# Refining a minibinder against 2-iminobutanoate/2-iminopropanoate deaminase

The target is 2-iminobutanoate/2-iminopropanoate deaminase.

Target sequence: MSRRLISSGSPFEEVAGYSRAVVDGRWVFVAGTSGFANGQIAEGVVEQTEQIFATLKPVLAEAGASLADVVRVRVYLTNAADFEVIAPILGKHFQGIRPANTTVACTLVDPRMKVEIEVTALKAE

Starting binder sequence: SDDDEEEEKIKKEVYKELLKANGGDKKKAKKLMKGYEEYMEVAFELVLELNGGDKKKTRKEAKKWALSKDTLQNFSHELILLKKIRAARRAQ

The predicted pose of the binder on its target:
């Protein structure tokens, strides 16, 4: 079984040694995803969270998966109080799916980011 | 040259995408375009170093990045990270 790399097309991939996602058998590992779009990021955590899901859906589709296949989600927040603000958004996108979740408060590498989300999917047979 | 002409076409296309994404706001699109141009310069420098100074290879790769969906999506974020990486390498 060969491992397939889903390329971002970004030079950062080579500089930092990463892939947008990695597919190995049924497993899909998606790199941490932010709310950036078109070189910009919304100020509010709600808008950033919605953009993250808009970004994740086509990446998962390229891997042959969807949100329904997500079994693990990690949420990284710069402010722990934002968990209760974004939890309904998580509930909406993962309705009926209920992946394992870990949410932590931490510093993110870009000060404009209020949230970053990492997902792992396990494709159906 | 053909490379300069293609680079100018790419820049025009990027500007059009940024303008469209910002509802025709030219001031905002120009500001983002300056950031995109800086991003491509810093990225080129770092990848050229990884390629052992091979400019022809690096220019070929740069054409692939320039209009990639992820580059247009993330260049502002990646620029901050690339500048930190460059600074760390220069401090060695």
């Amino acid at each position: 079984m060969s491992r397939r790399l889903i390329s971002s097309g970004s030079p950062f991939e080579e500089v930092a040694g990463y892939s947008r996602a990695v597919v190995d058998g049924r497993w899909v590992f998606v790199a941490g995803t932010s709310g950036f779009a078109n070189g910009q990021i919304a100020e509010g955590v709600v808008e950033q969270t919605e953009q993250i899901f808009a970004t994740l859906k086509p990446v998962l589709a390229e891997a042959g998966a969807s949100l329904a296949d997500v079994v693990r989600v990690r949420v990284y927040l710069t402010n722990a109080a934002d968990f209760e603000v974004i939890a309904p958004i998580l509930g909406k996108h993962f309705q009926g799916i209920r992946p394992a979740n870990t949410t932590v408060a931490c510093t993110l590498v870009d000060p404009r980011m209020k949230v970053e989300i990492e997902v792992t999917a396990l494709k159906a047979e | 040259s053909d490379d300069d002409e293609e680079e100018e076409k790419i820049k025009k296309e990027v500007y059009k995408e940024l303008l469209k994404a910002n509802g025709g706001d030219k001031k905002k699109a120009k500001k983002l375009m300056k950031g995109y141009e800086e991003y491509m310069e810093v990225a080129f420098e770092l990848v050229l170093e990884l390629n052992g100074g091979d400019k022809k290879k690096t220019r070929k790769e740069a054409k692939k990045w320039a209009l990639s969906k992820d580059t247009l999506q993330n260049f502002s974020h990646e620029l901050i990270l690339l500048k930190k990486i460059r600074a760390a390498r220069r401090a060695q």

All structures and binding effects described here are computed predictions, not laboratory measurements.

## Round 1: S76->K

The binder mutation S76->K, in helix 4, is computed to be unfavorable. Serine rests against the target's G39 and hydrogen-bonds to its backbone and to target R112. Lysine yields no reliable model of the complex, but a long, positive side chain probably fits poorly beside that arginine. The starting design remains the running best.

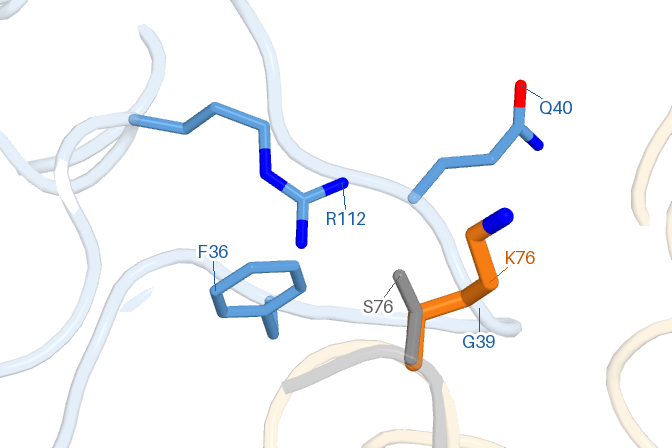
S76->K, with the old side chain gray, the new one orange, and target residues F36, G39, Q40 and R112 blue. Dashes in these pictures mark polar contacts in a single prediction; the description keeps to bonds found in a majority of the models.

## Round 2: Q73->T and H77->Y

Together, Q73->T and H77->Y in helix 4 are computed to be unfavorable and are dropped. Glutamine hydrogen-bonds to the target's T55 and F36 backbone, while histidine touches F36 and hydrogen-bonds to D110. The variant cannot be placed on the target with confidence, so the cause stays open.

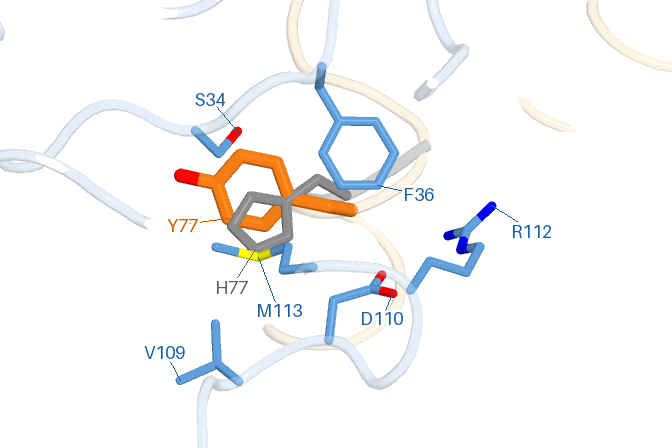
H77->Y among target residues F36, V109, D110 and M113.

## Round 3: L82->R

L82->R, also in helix 4, is computed to be strongly unfavorable, so leucine stays. It lies against the target's F12 and V15. No dependable arrangement emerges with arginine, plausibly because burying a charge in this hydrophobic patch is costly.

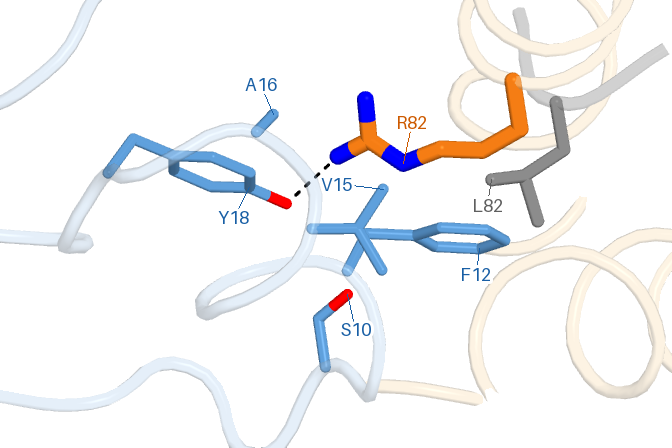
L82->R beside target residues F12, V15 and Y18.

## Round 4: I80->F

The helix 4 mutation I80->F is computed to be favorable. Isoleucine only grazes the target's D110 and R112, whereas phenylalanine settles against D110 and P111. The larger ring likely covers this loop better, although binder L46 loses contact with target V15. F80 joins the running best.

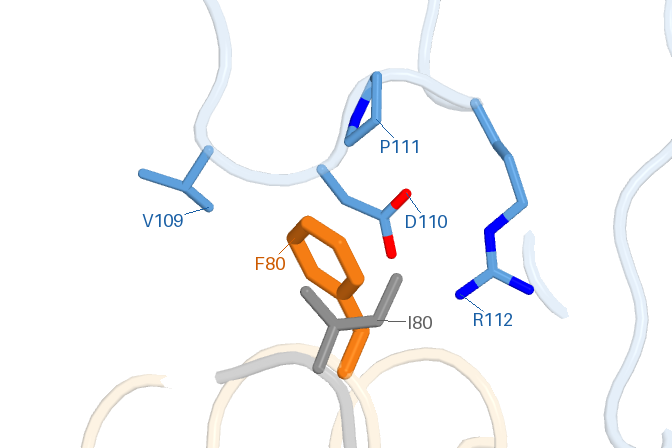
I80->F with target residues D110, P111 and R112.

## Round 5: L50->A, S68->H and H77->Y

Combining L50->A, S68->H and H77->Y is computed to be unfavorable, and none is kept. Alanine gives up leucine's contacts from helix 2 to the target's E14 and V15. The loop histidine adds target S8 to serine's G9 contact. Tyrosine spreads onto target V109 and M113 but forfeits the D110 hydrogen bond. The added contacts apparently fail to repay the losses.

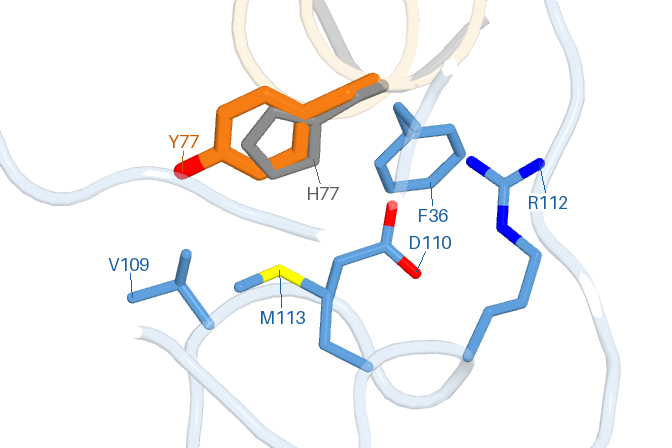
H77->Y near target residues F36, V109, D110 and M113.

## Round 6: Y39->F, L50->M and Q73->M

Y39->F, L50->M and Q73->M are computed to be neutral as a set, leaving the running best unchanged. In helix 2, phenylalanine still meets the target's P11, and methionine still covers E14 and V15. Binder M73 loses glutamine's side-chain hydrogen bonds but retains backbone bonds to target N38 and G39, suggesting that the amide is dispensable.

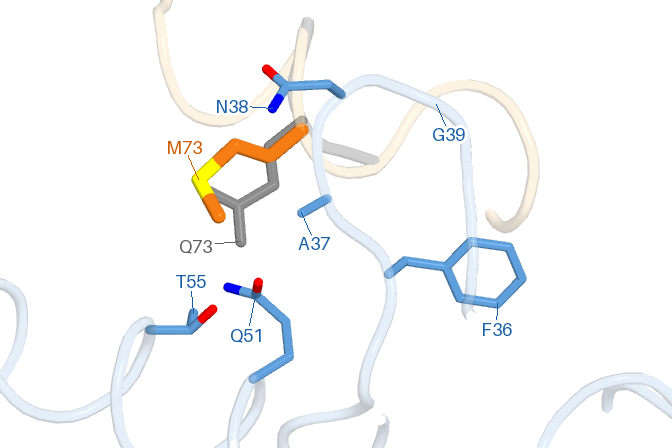
Q73->M with target residues A37, N38, G39 and T55.

## Round 7: G35->I, N51->R and N74->Y

The trio G35->I, N51->R and N74->Y is computed to be favorable, and all three enter the running best. In helix 2, I35 has no lasting target contact, like the glycine before it, while R51 gains a salt bridge to target E14. In helix 4, asparagine merely brushes the target's F36, but tyrosine lies against both F36 and R20. Binder E61 also no longer sits near the like-charged target E14. This round alone cannot divide the credit.

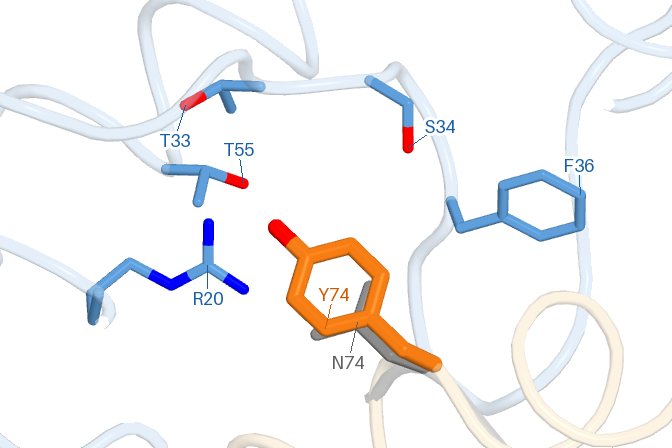
N74->Y beside target residues R20 and F36.

## Round 8: A43->L

In helix 2, A43->L is computed to be unfavorable and is set aside. Both side chains touch the target's P11, but with leucine, binder Y39 leaves that proline, binder L82 leaves target V15, and binder S68 loses its hydrogen bond to target G9. The extra bulk may wedge the surfaces apart.

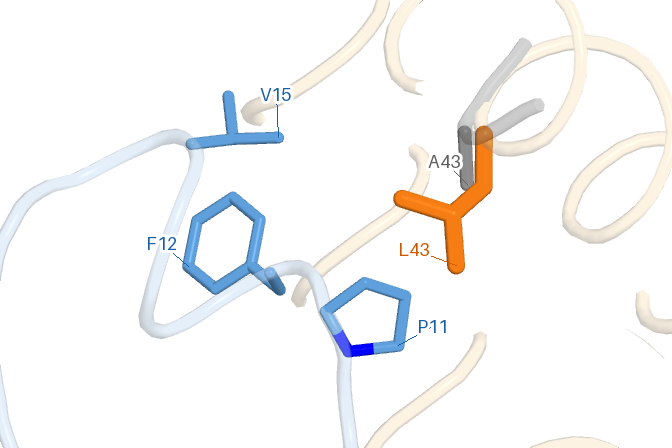
A43->L with target residues P11, F12 and V15.

## Round 9: L46->W, W65->S and Y74->I

With L46->W, W65->S and Y74->I, the computed effect is strongly unfavorable, and the running best stands. The new tryptophan in helix 2 firms up a marginal contact with target V15. However, serine in helix 3 largely abandons the old tryptophan's hold on target S10 and P11, and isoleucine loses target R20 and scarcely reaches F36. Removing those aromatic rings probably outweighs the gain.

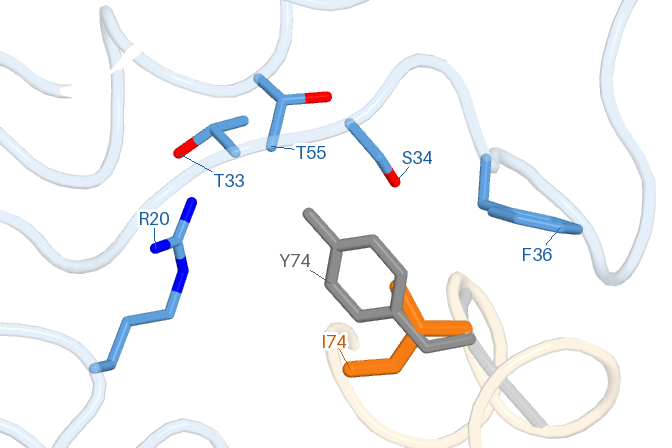
Y74->I near target residues R20, S34 and F36.

## Round 10: N22->S, A43->W and T71->S

N22->S, A43->W and T71->S are jointly computed to be unfavorable and are discarded. Binder S22, in helix 1, loses the hydrogen bond to target Q40, and binder S71 loses faint contacts around target S10. Tryptophan meets target P11 while binder Y39 loses it, echoing round 8 and again suggesting crowding at position 43.

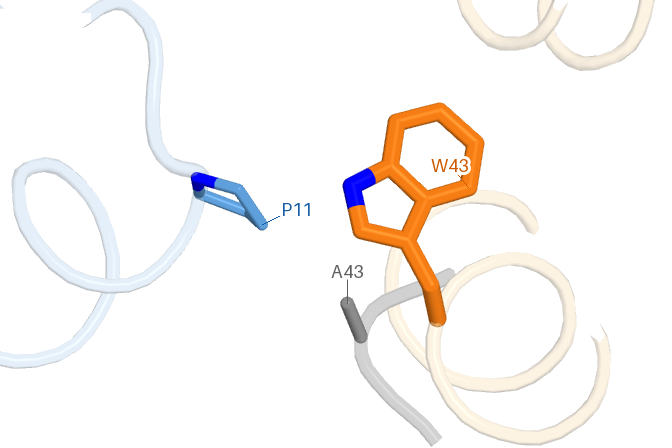
A43->W beside target residue P11.

## Round 11: D70->Q and R89->Y

The helix 4 pair D70->Q and R89->Y is computed to be unfavorable, and neither is retained. Glutamine still touches the target's S8 but, lacking a charge, cannot keep aspartate's salt bridge to R20. Binder Y74 loses that arginine too. Position 89 has no persistent target contact in either form, making D70->Q the likelier cause.

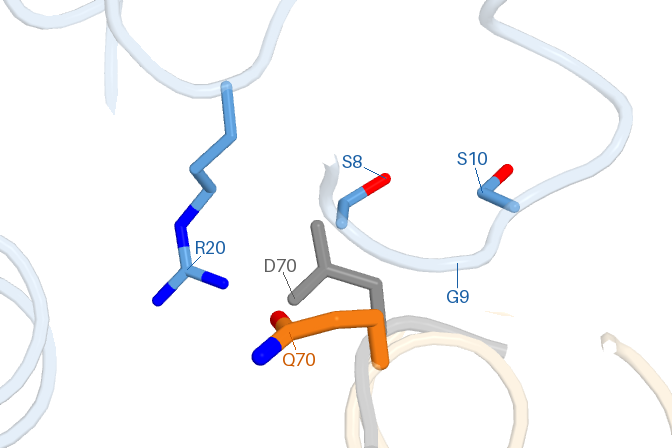
D70->Q with target residues S8, S10 and R20.

## Round 12: Q73->N

Q73->N is computed to make little difference, so glutamine remains. The shorter amide hydrogen-bonds to the target's N38 backbone instead of F36 and T55, while the A37 contact and G39 backbone bond persist. As in round 6, the backbone seems to matter more than the side chain.

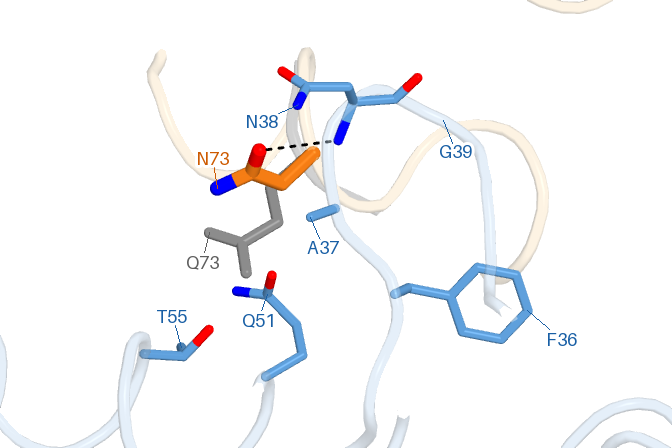
Q73->N among target residues F36, A37, N38, G39 and T55.

## Round 13: L50->A, E78->Y and L81->S

Making L50->A, E78->Y and L81->S together is computed to be highly unfavorable, and all are dropped. Alanine again loses the target's E14 and V15. In helix 4, tyrosine touches target S10 and F12 without glutamate's hydrogen bond to S10, and serine keeps F12 but loses V109. Binder D70 also loses its salt bridge, so the damage may have several sources.

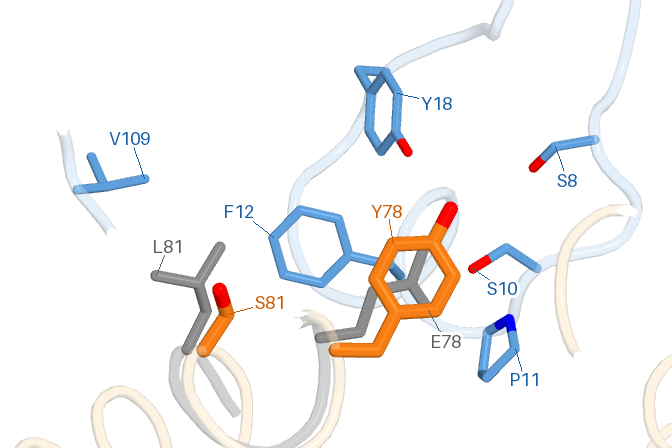
E78->Y and L81->S with target residues S10, F12 and V109.

## Round 14: K28->A and Y74->F

For K28->A with Y74->F, the computed result is essentially unchanged, and neither is adopted. Alanine removes a hydrogen bond from helix 2 to the target's Q40. Phenylalanine preserves tyrosine's contacts with target R20 and F36, which suggests that the ring contributes more than the hydroxyl.

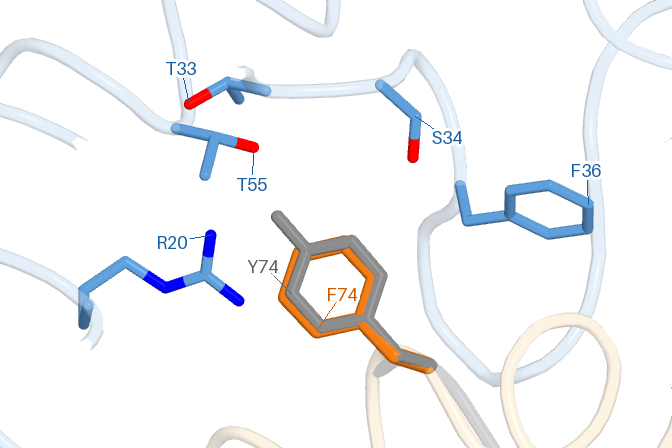
Y74->F beside target residues R20 and F36.

## Round 15: L32->K and H77->Y

L32->K plus H77->Y is computed to be strongly unfavorable and is not carried forward. In helix 2, lysine keeps leucine's contact with target Q40 and adds a hydrogen bond, but binder N22 loses its own bond there. Tyrosine again trades the bond to target D110 for wider contact. Every variant containing H77->Y has fared worse, though none isolates it.

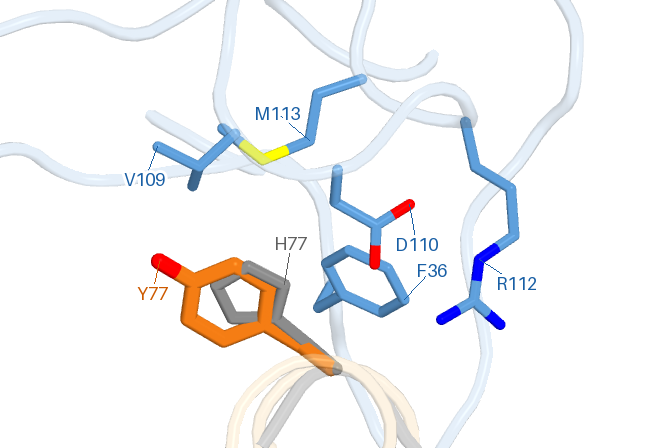
H77->Y with target residues F36, D110 and M113.

## Round 16: E49->D

Shortening a helix 2 side chain with E49->D is computed to be neutral. Neither acid makes sustained contact with the target, and the charge is conserved. Binder D70 and Q73 gain hydrogen bonds without evident benefit, and the running best stays as it is.

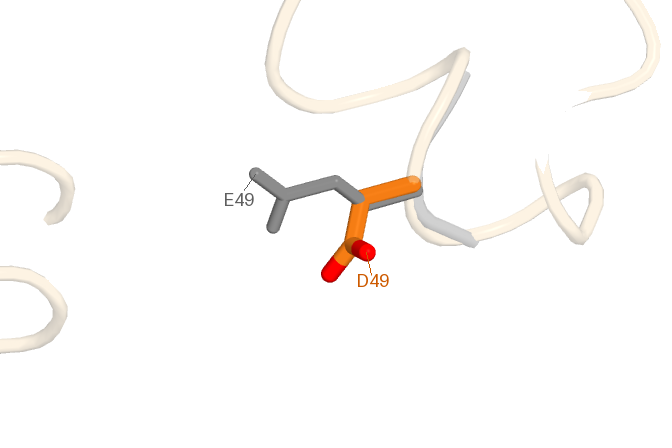
E49->D, with no target residue near enough to be drawn.

## Round 17: L32->K, Y74->Q and I85->M

As a group, L32->K, Y74->Q and I85->M are computed to be highly unfavorable and are rejected. Lysine still touches target Q40, but binder N22 again loses its bond there. Glutamine hydrogen-bonds to the target's F36 backbone yet lacks tyrosine's R20 contact, and binder D70 loses its salt bridge. Methionine preserves isoleucine's contact with target V15, so the other mutations look more suspect.

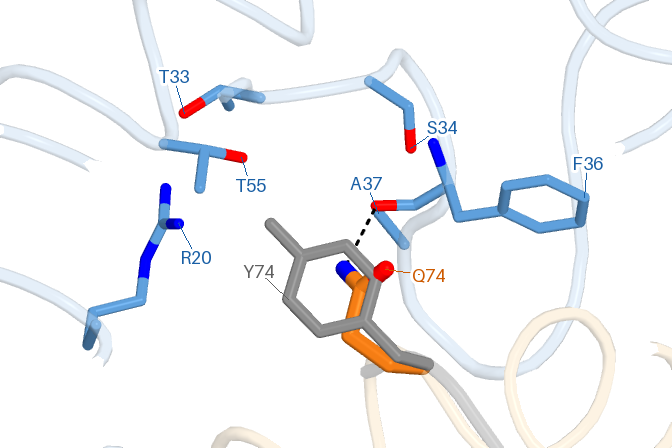
Y74->Q near target residues R20, F36 and A37.

## Round 18: E61->S and Q73->R

Pairing E61->S with Q73->R is computed to be favorable, and both join the running best. Position 61, in helix 3, has no stable target contact before or after. Arginine gives up glutamine's side-chain hydrogen bonds, rests on the target's T55 and keeps the G39 backbone bond. Binder S68 and D70 gain bonds to the backbone of target S8, while binder Y74 loses target R20. A slight repositioning may help, but the contacts do not clearly explain the gain.

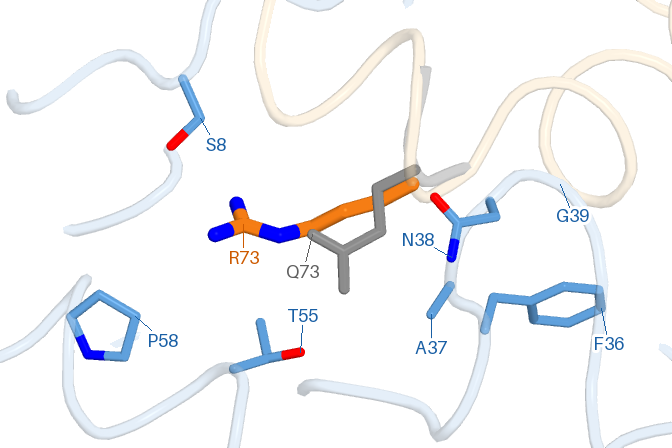
Q73->R with target residues G39, T55 and P58.

## Round 19: Y74->N

Restoring the original residue with Y74->N is computed to be unfavorable, so tyrosine stays. Its contact with the target's F36 shrinks to a glancing touch on S34 and F36, and binder R73 now sits near the like-charged target R20. This single mutation supports a role for the ring in round 7's gain.

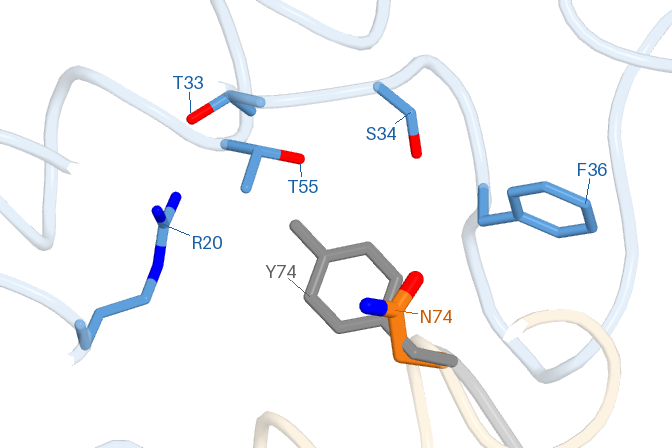
Y74->N beside target residues R20, S34 and F36.

## The resulting design

The overall best is the round 18 design, carrying G35->I, N51->R, E61->S, Q73->R, N74->Y and I80->F. It is computed to be far more favorable than the start, with a confidently predicted interface.

Final binder sequence: SDDDEEEEKIKKEVYKELLKANGGDKKKAKKLMKIYEEYMEVAFELVLELRGGDKKKTRKSAKKWALSKDTLRYFSHELFLLKKIRAARRAQ

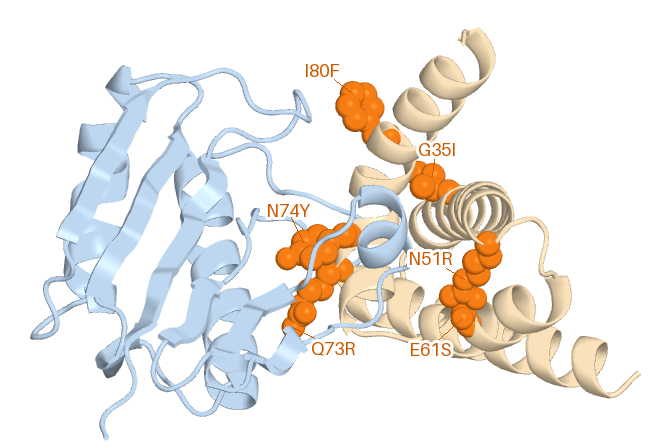
The whole final complex, with the target pale blue, the binder pale orange and side chains that differ from the start as orange spheres.

## What this target wants from a binder

The predictions favor an interface carried mainly by binder helix 4. Aromatic rings suit position 74, against target F36, and position 80, against target D110 and P111. Hydrophobic side chains at 81, 82 and 85 cover the target's F12, V15 and V109. The favored polar pairings are binder S76 with target G39 and R112 and, on evidence from combined mutations, binder D70, H77 and E78 with target R20, D110 and S10, respectively. Binder position 73 accepts varied side chains while its backbone bonds to target G39.

Beyond that helix, the predictions favor a small residue at binder position 43. Less certainly, they favor tryptophan at 65 beside target P11, leucine or methionine at 50 over target V15, and arginine at 51 facing target E14.

They disfavor long, positive side chains at binder positions 76 and 82, bulk at 43 and loss of the ring at 74. H77->Y, L32->K and L50->A also warrant caution, since each appears only in unfavorable combinations, though none is tested alone.